Interviewer: The target is an HTH tetR-type domain-containing protein from Actinomycetes.

Target sequence: MGSGTLYRHFPTREDLVEEIYRDQIRPLRDDAQALLATERPAQALFTWMLHFAEWAGERRGICEALVAMSASGRFGTGPVCDEVQHILGMLLQAGSEAGELRDDIDPVDVGGILTGVLSAAGAPDQHPQLDRMLTVVVDGLRPRG

Starting minibinder: SEEEEREEFRREALRNFKEYLEELEDASPEERIEIMRILGMMIRFFGKHFPASLYIVMRMIEERMRETDDPEVFELLKIAMEFLKKVIRRVENR

Modelled complex:
């Protein structure tokens, strides 16, 4: 149980921000692990992607405004992207070991596809479109005969 | 004690939030993007762990909006305020 460390003193401002960041990300990893404990890996991946969409949607307003102000429009690097790639790697590995998912796809590319789907699906009230798009993504990750 | 450590962390986080708000004025465009990211993370952190502090944060943002003469900084503060209000609504509707 790592929650007791949240409230310790931090020597620098950067250390405090990193702890706040880790607090936001930890539930995403815990969710993936819990899903793998109770669901088949392909289903766990699909469900996790939906949960991640909700997590990302809660942050959409401030991130979208920053993209509009930036000429580059790129906020997809850093610790969030690294953690998402690690989680996707874990889910994909479980899936390939179970024979449910292909083993020739880089988690980085799956993360890029997921980011693109979330951008294209738009507002959170478009869950049916998101559901359909993620179904296509997961179907594409199944083994090729 | 755990309660003393928790309260100390809350105060430290609030102090750092205020410092980030103040830094927007002289920050480069790239730095402003990163500061706004951090502010968003901190607002969600307060909503999760210290929801009453969201009202303290609201007053901090309002104060900076009154103090700044920079239209870009004012617009960034307005964006932060809109996000904060969204988080407050979620906390109050639970």
């Amino acid at each position: 149980m790592g929650s007791g460390t949240l409230y310790r003193h931090f020597p620098t401002r950067e250390d405090l921000v990193e702890e706040i960041y880790r607090d936001q990300i930890r539930p995403l990893r815990d969710d993936a692990q819990a899903l793998l404990a109770t669901e088949r890996p392909a289903q766990a991946l699909f469900t996790w992607m939906l949960h991640f969409a909700e997590w990302a949607g809660e942050r959409r307003g401030i991130c979208e405004a920053l993209v509009a102000m930036s000429a580059s429009g790129r906020f997809g690097t850093g610790p969030v992207c690294d953690e998402v790639q690690h989680i996707l790697g874990m889910l994909l590995q479980a899936g390939s070991e179970a024979g449910e998912l292909r083993d020739d796809i880089d988690p980085v590319d799956v993360g890029g596809i997921l980011t693109g789907v979330l951008s294209a699906a738009g507002a959170p009230d478009q869950h049916p479109q998101l559901d359909r798009m993620l179904t296509v993504v997961v179907d594409g990750l199944r083994p090729r005969g | 004690s755990e309660e003393e450590e928790r309260e100390e962390f809350r105060r430290e986080a609030l102090r750092n939030f205020k410092e980030y708000l103040e830094e927007l004025e002289d920050a480069s465009p790239e730095e402003r993007i990163e500061i706004m990211r951090i502010l968003g993370m901190m607002i969600r952190f307060f909503g999760k762990h210290f929801p009453a502090s969201l009202y303290i944060v609201m007053r901090m943002i309002e104060e900076r909006m009154r103090e700044t003469d920079d239209p870009e900084v004012f617009e960034l503060l307005k964006i932060a305020m809109e996000f904060l209000k969204k988080v407050i609504r979620r906390v109050e509707n639970r």

All structures and binding outcomes here are computed predictions, with nothing measured in an assay.

Round one changes the binder's second helix with p.Ile38Thr. What happens?

Designer: It is predicted to boost binding and becomes the current lead. Threonine rests against target Val17, as isoleucine does, while being smaller and more polar. Elsewhere, binder Asn16 gains a hydrogen bond to target Arg13, and some contact with target Tyr7 is lost. The local contacts don't explain the gain.

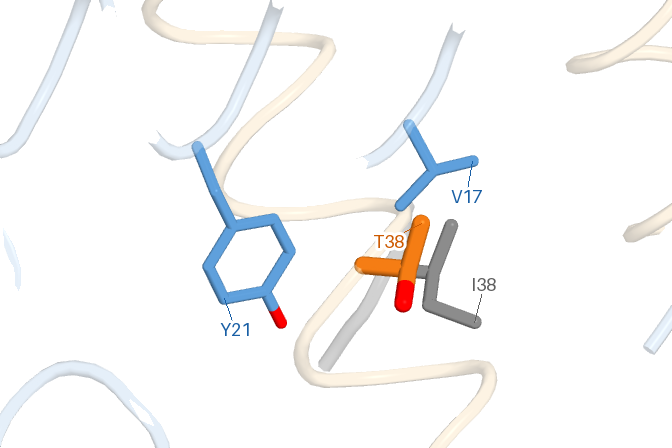
The change p.Ile38Thr beside target Val17 and Tyr21, with the old side chain gray, the new one orange and target residues blue. These views use one predicted model apiece and draw its polar contacts as dashes; the text follows the consensus of the predictions, so the two can differ.

Interviewer: What about p.Glu19Trp, in the first helix?

Designer: Predicted affinity is far lower, so glutamate stays. Binder Glu19 forms a salt bridge with target Arg13, and with tryptophan the binder cannot be placed reliably. Losing the negative charge, adding a bulky ring, or both could be responsible.

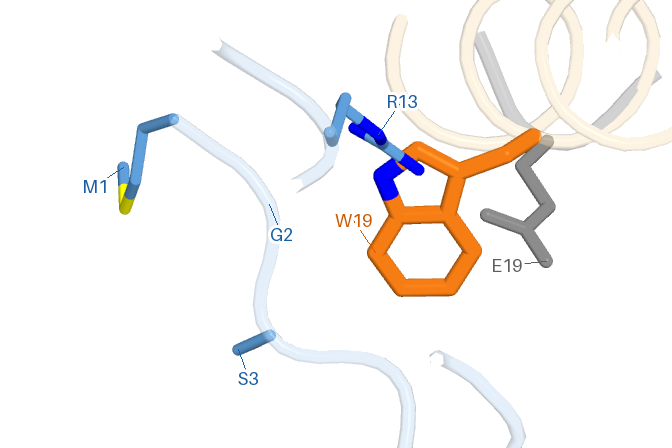
The change p.Glu19Trp, laid onto the earlier design's pose, with target Met1, Gly2, Ser3 and Arg13.

Interviewer: Round three pairs p.Glu12Gln in the first helix with p.Arg44Gln in the second.

Designer: Together they are expected to enhance affinity, and both carry forward. Binder Glu12 only grazes the target, whereas Gln12 lies against target Leu16 and hydrogen-bonds to His9 and the Phe10 backbone. Binder Arg44 has a salt bridge with target Glu58 but sits near the equally positive Arg59. Gln44 keeps touching Arg59 and hydrogen-bonds to the Glu58 backbone. Relieving that repulsion may help, though neither change can be credited alone.

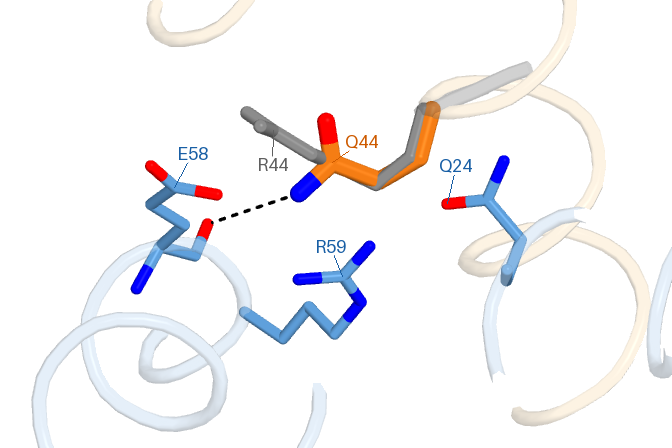
The change p.Arg44Gln with target Gln24, Glu58 and Arg59.

Interviewer: How do p.Phe9Met and p.Glu19Lys fare, both in the first helix?

Designer: They are predicted to diminish binding sharply and are dropped. In the current lead, binder Phe9 nestles against target Tyr7, Phe10 and Leu16, while binder Glu19 pairs with target Arg13. The variant has no trustworthy arrangement to inspect. I suspect the lysine, which would bring a positive charge toward Arg13, since tryptophan at that position also fares badly.

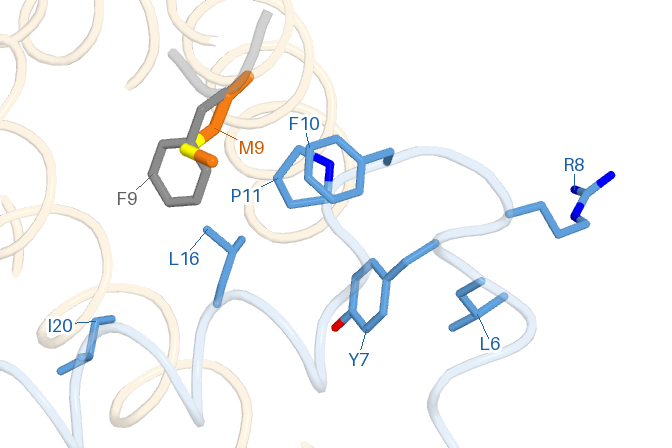
The change p.Phe9Met with target residues including Tyr7, Phe10 and Leu16.

Interviewer: Next come p.Asn16Val in the first helix and p.Phe83His in the fourth.

Designer: Predicted affinity is higher, making this the current lead. Valine keeps asparagine's contact with target Arg13 and may suit the hydrocarbon part of that side chain. Histidine retains phenylalanine's contact with target Ile62 but gives up Arg59, and binder Ile79 regains contact with Ile62. These modest shifts don't reveal which change helps.

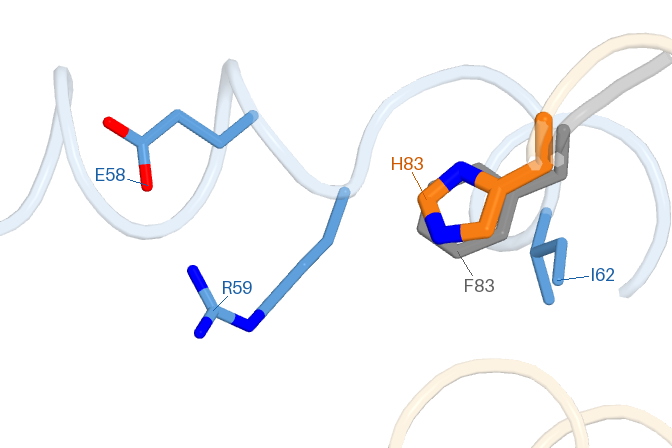
The change p.Phe83His with target Glu58, Arg59 and Ile62.

Interviewer: Round six brings p.Glu8Asp in the first helix and p.Met41Asn in the second.

Designer: Predicted affinity is about the same, and neither is kept. Binder Glu8 brushes target His9, while the shorter aspartate finds no lasting partner. Binder Met41 lies against target Tyr21, Gln24 and Trp55, whereas asparagine only skims Ile20 and Gln24. That packing seems less important than it looks.

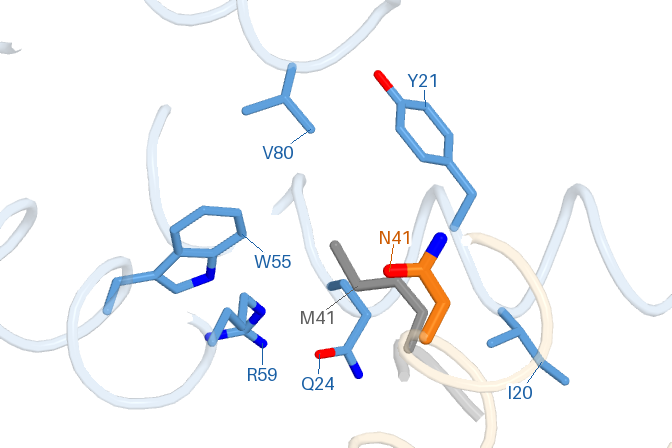
The change p.Met41Asn with target residues including Ile20, Tyr21, Gln24 and Trp55.

Interviewer: And p.Glu5Val with p.Glu8Ala, near the binder's amino terminus?

Designer: The score is essentially level, so the current lead stands. Valine loses Glu5's contact with target Tyr7, while alanine trades Glu8's faint touch on target His9 for contact with Phe10. Binder Gln12 shifts its backbone hydrogen bond from target Phe10 to Pro11. Neither negative charge appears necessary.

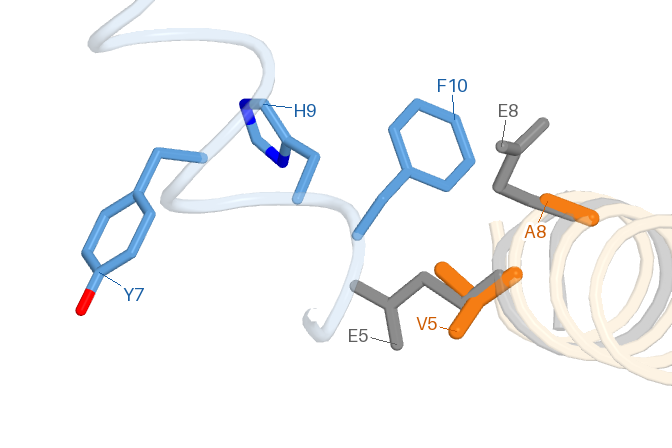
The changes p.Glu5Val and p.Glu8Ala with target Tyr7, His9 and Phe10.

Interviewer: What comes of p.Tyr20Leu in the first helix and p.Ala80Leu in the fourth?

Designer: The pair is superior by the score, and both join the current lead. Binder Tyr20 rests on target Arg13 and Val17, whereas leucine only brushes Arg13. Binder Leu80 just reaches target Ile62, where alanine has no regular contact. Binder Val16 also gains target Leu16, and binder Met36 gains target Met69, though other contacts lapse. The leucines touch so little that the benefit may be indirect, perhaps through how the helices settle.

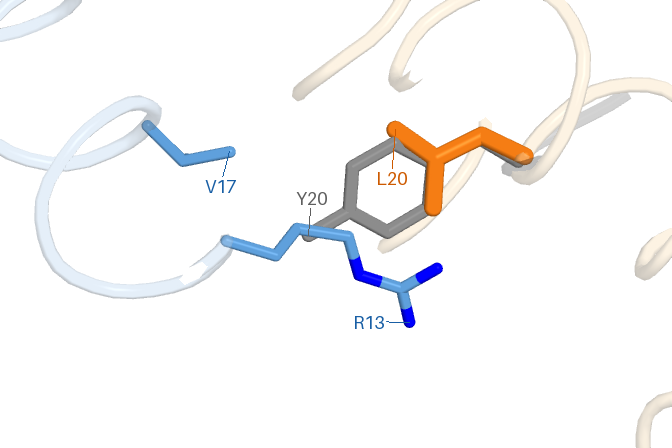
The change p.Tyr20Leu with target Arg13 and Val17.

Interviewer: Round nine makes p.His49Arg in the second helix and p.Phe50Glu in the following loop.

Designer: Expected affinity hardly moves, and neither is adopted. Binder His49 touches target Leu6 and hydrogen-bonds to Tyr7 and Asp23. Arginine keeps Leu6 and forms a salt bridge with Asp23, while binder Glu50 replaces phenylalanine's packing against target Tyr7 with a hydrogen bond. The same partners stay engaged through different chemistry, which may explain the tie.

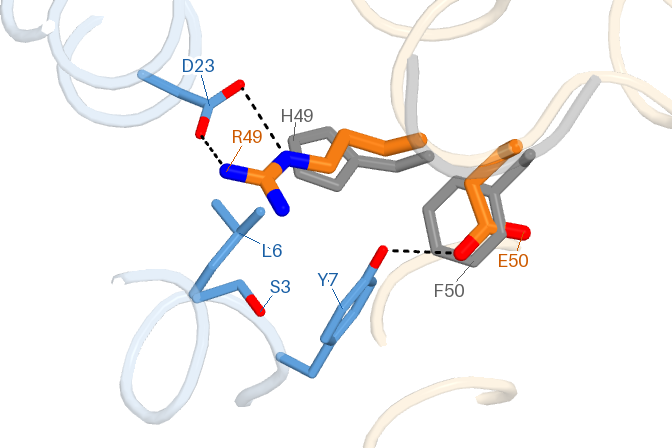
The changes p.His49Arg and p.Phe50Glu with target Ser3, Leu6, Tyr7 and Asp23.

Interviewer: What about p.Glu5Asn and p.Glu23Ser, both in the first helix?

Designer: No real difference in binding is predicted, so both glutamates remain. Binder Asn5 still leans on target Tyr7. Serine loses the salt bridge between binder Glu23 and target Arg13. That bridge looks dispensable, at least while binder Glu19 supplies its own.

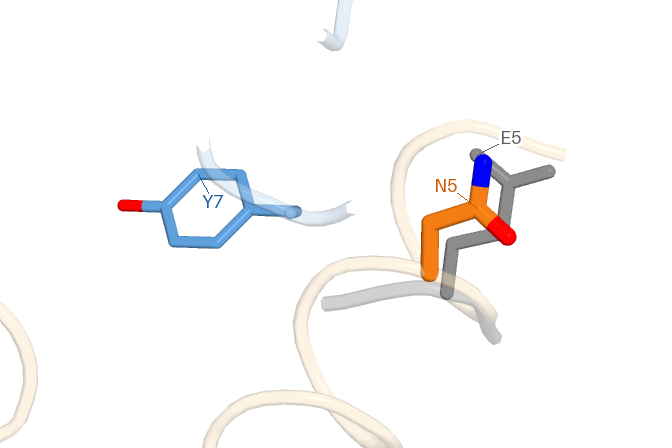
The change p.Glu5Asn with target Tyr7.

Interviewer: Round eleven combines p.His49Tyr and p.His83Met.

Designer: This is expected to reduce affinity, and the histidines stay. Binder Tyr49 keeps target Leu6 and the hydrogen bond to Asp23 but loses the one to Tyr7. Binder Met83 retains target Ile62 and adds Arg59. The missing hydrogen bond could matter, since the level result with Arg49 has Glu50 supplying a replacement, but either change could be at fault.

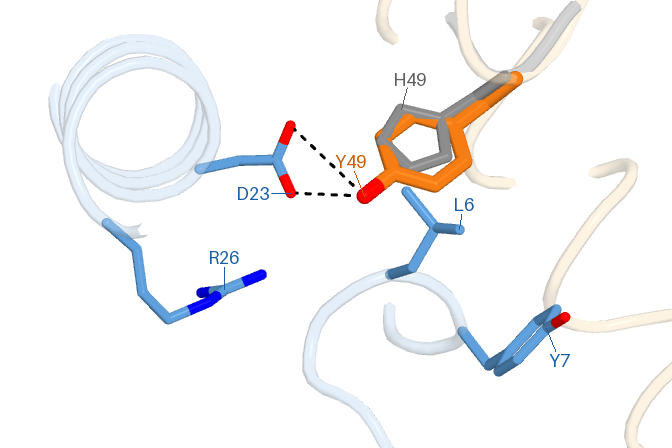
The change p.His49Tyr with target Leu6, Tyr7, Asp23 and Arg26.

Interviewer: How about p.Phe9Lys in the first helix with p.Arg37Lys in the second?

Designer: Predicted affinity holds roughly steady, and the current lead is unchanged. Binder Lys9 abandons phenylalanine's contacts with target Tyr7, Phe10 and Leu16 and forms a salt bridge with the target's own Glu19, which may compensate. Binder Lys37 keeps arginine's contact with target Leu66 but loses Tyr21. Since Phe9 is replaceable here, p.Glu19Lys looks the likelier cause of round four's drop.

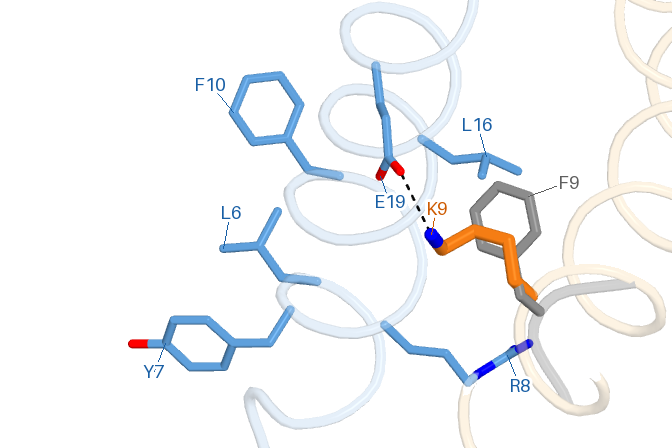
The change p.Phe9Lys with target residues including Tyr7, Phe10, Leu16 and Glu19.

Interviewer: Then p.Arg6Lys in the first helix and p.Gln44Leu in the second?

Designer: That variant is inferior by the score and is set aside. Lysine loses binder Arg6's contact with target Tyr7. Binder Leu44 touches target Arg59 just as glutamine does, but puts a nonpolar group beside charged residues. Either could account for the decline.

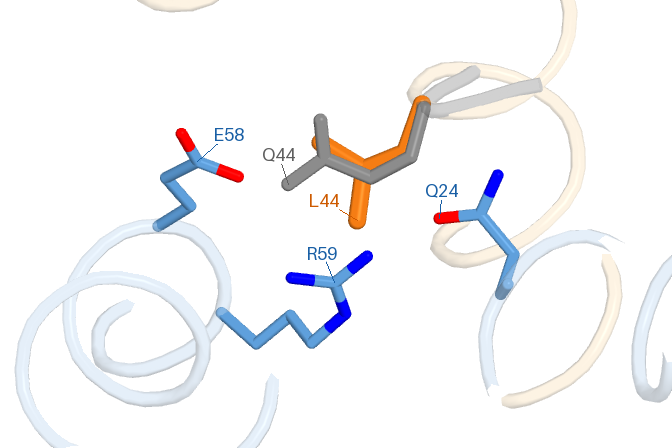
The change p.Gln44Leu with target Gln24, Glu58 and Arg59.

Interviewer: And p.Arg6Lys with p.Gln44Tyr?

Designer: This too is predicted to diminish binding, so Arg6 and Gln44 remain. Binder Lys6 again misses target Tyr7. Binder Tyr44 keeps target Arg59 and adds packing and a hydrogen bond with Glu58, while binder Arg37 loses target Tyr21 and Leu66. The shared lysine could explain both declines, or position 44 may prefer glutamine to either replacement.

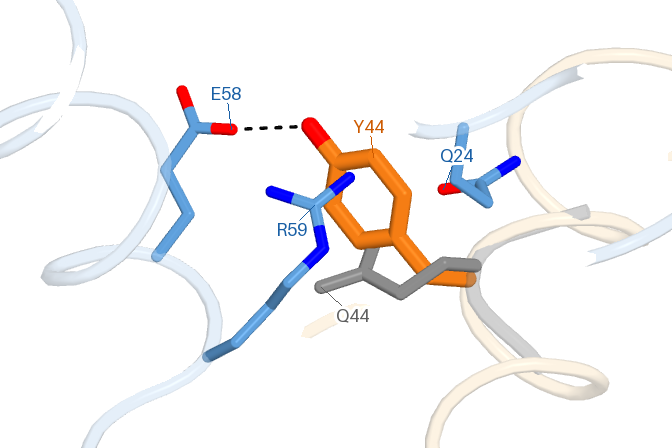
The change p.Gln44Tyr with target Gln24, Glu58 and Arg59.

Interviewer: Round fifteen is p.Pro29Arg, early in the second helix.

Designer: Expected affinity is much the same, and proline stays. It has no consistent contact with the target, whereas arginine reaches the backbone of target Met69 with a hydrogen bond. Binder Met36 loses its contact with that same residue, so the effects may cancel.

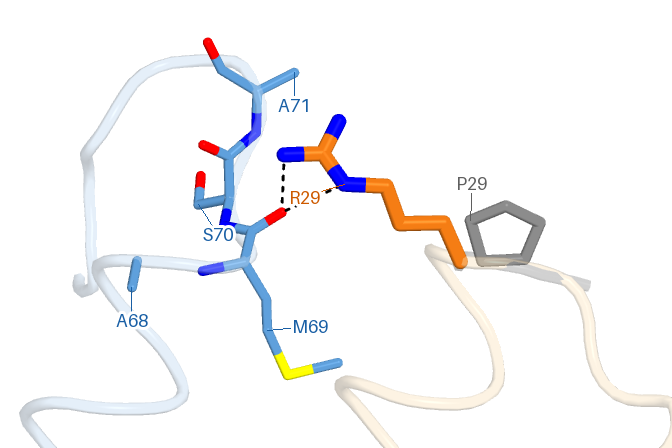
The change p.Pro29Arg with target Ala68, Met69, Ser70 and Ala71.

Interviewer: What do p.Met36Phe and p.Thr38Leu do in that helix?

Designer: They leave predicted binding about where it is and are not retained. Binder Phe36 extends methionine's contact with target Met69 to Ile62, Ala65 and Leu66. Binder Leu38 keeps target Val17 and adds Tyr21, which binder Arg37 loses. Larger hydrophobic side chains fit, but the contacts don't explain why they bring no gain.

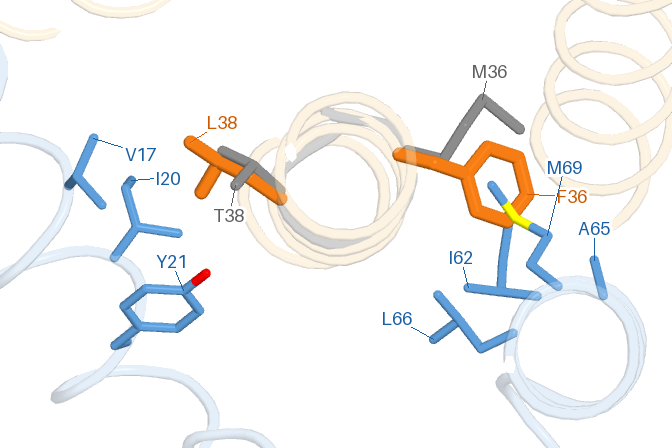
The changes p.Met36Phe and p.Thr38Leu with target residues including Val17, Tyr21, Ile62, Leu66 and Met69.

Interviewer: What about p.Glu8Asp alone?

Designer: The score shows no clear change, so Glu8 stays. Both acidic side chains merely graze target His9, suggesting that their length matters little at this edge.

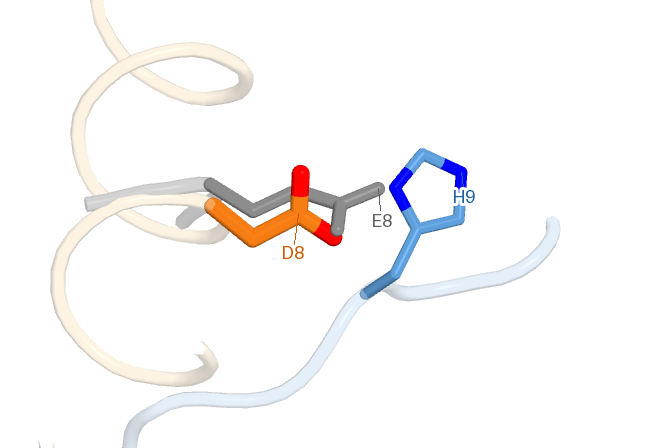
The change p.Glu8Asp with target His9.

Interviewer: And p.Met41Asn alone?

Designer: Predicted affinity is again comparable, and methionine is kept. Its packing against target Tyr21 and Gln24 gives way to light contact with those two and Ile20. With round seventeen, this suggests that round six's tie reflects two neutral changes rather than opposing effects.

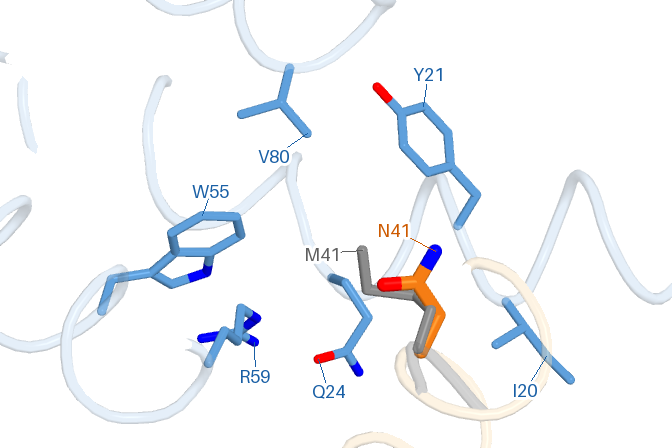
The change p.Met41Asn with target residues including Ile20, Tyr21 and Gln24.

Interviewer: Which design comes out best overall?

Designer: The one from round eight, carrying p.Glu12Gln, p.Asn16Val, p.Tyr20Leu, p.Ile38Thr, p.Arg44Gln, p.Ala80Leu and p.Phe83His. Its predicted affinity is far higher than the starting design's, and its interface is modelled with confidence.

Final sequence: SEEEEREEFRRQALRVFKELLEELEDASPEERIEIMRTLGMMIQFFGKHFPASLYIVMRMIEERMRETDDPEVFELLKILMEHLKKVIRRVENR

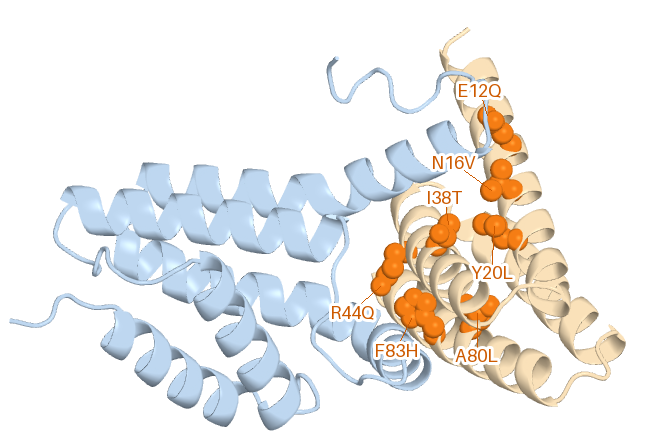
The whole final complex, with the target pale blue, the binder pale orange and side chains that differ from the start as orange spheres.

Interviewer: What does this target want from a binder?

Designer: The predictions most clearly favor glutamate at binder position 19, facing target Arg13. They also favor threonine over isoleucine at 38, beside target Val17. The other gains come in pairs: neutral, polar glutamines at 12 and 44, valine at 16 with histidine at 83, and leucines at 20 and 80.

Around target Leu6, Tyr7 and Asp23, the modelled interface relies on binder Arg6, Phe45, Lys48 and His49, combining packing with polar partners for the aspartate. Hydrophobic binder residues Ile33, Met36, Leu76 and Ile79 cover target Ala65 and Met69, while binder Met42 meets target Ile20 and binder Arg90 meets target Glu58. Many of these are never varied, so their importance is inferred from contacts. Binder positions 5, 8, 23, 29 and 41 tolerate the replacements tried.

The predictions argue against tryptophan at 19 and probably lysine there too. They also disfavor Tyr49 with Met83, and Lys6 with either Leu44 or Tyr44. Extra hydrophobic contact, as with Phe36 and Leu38, is not in itself enough to raise predicted affinity.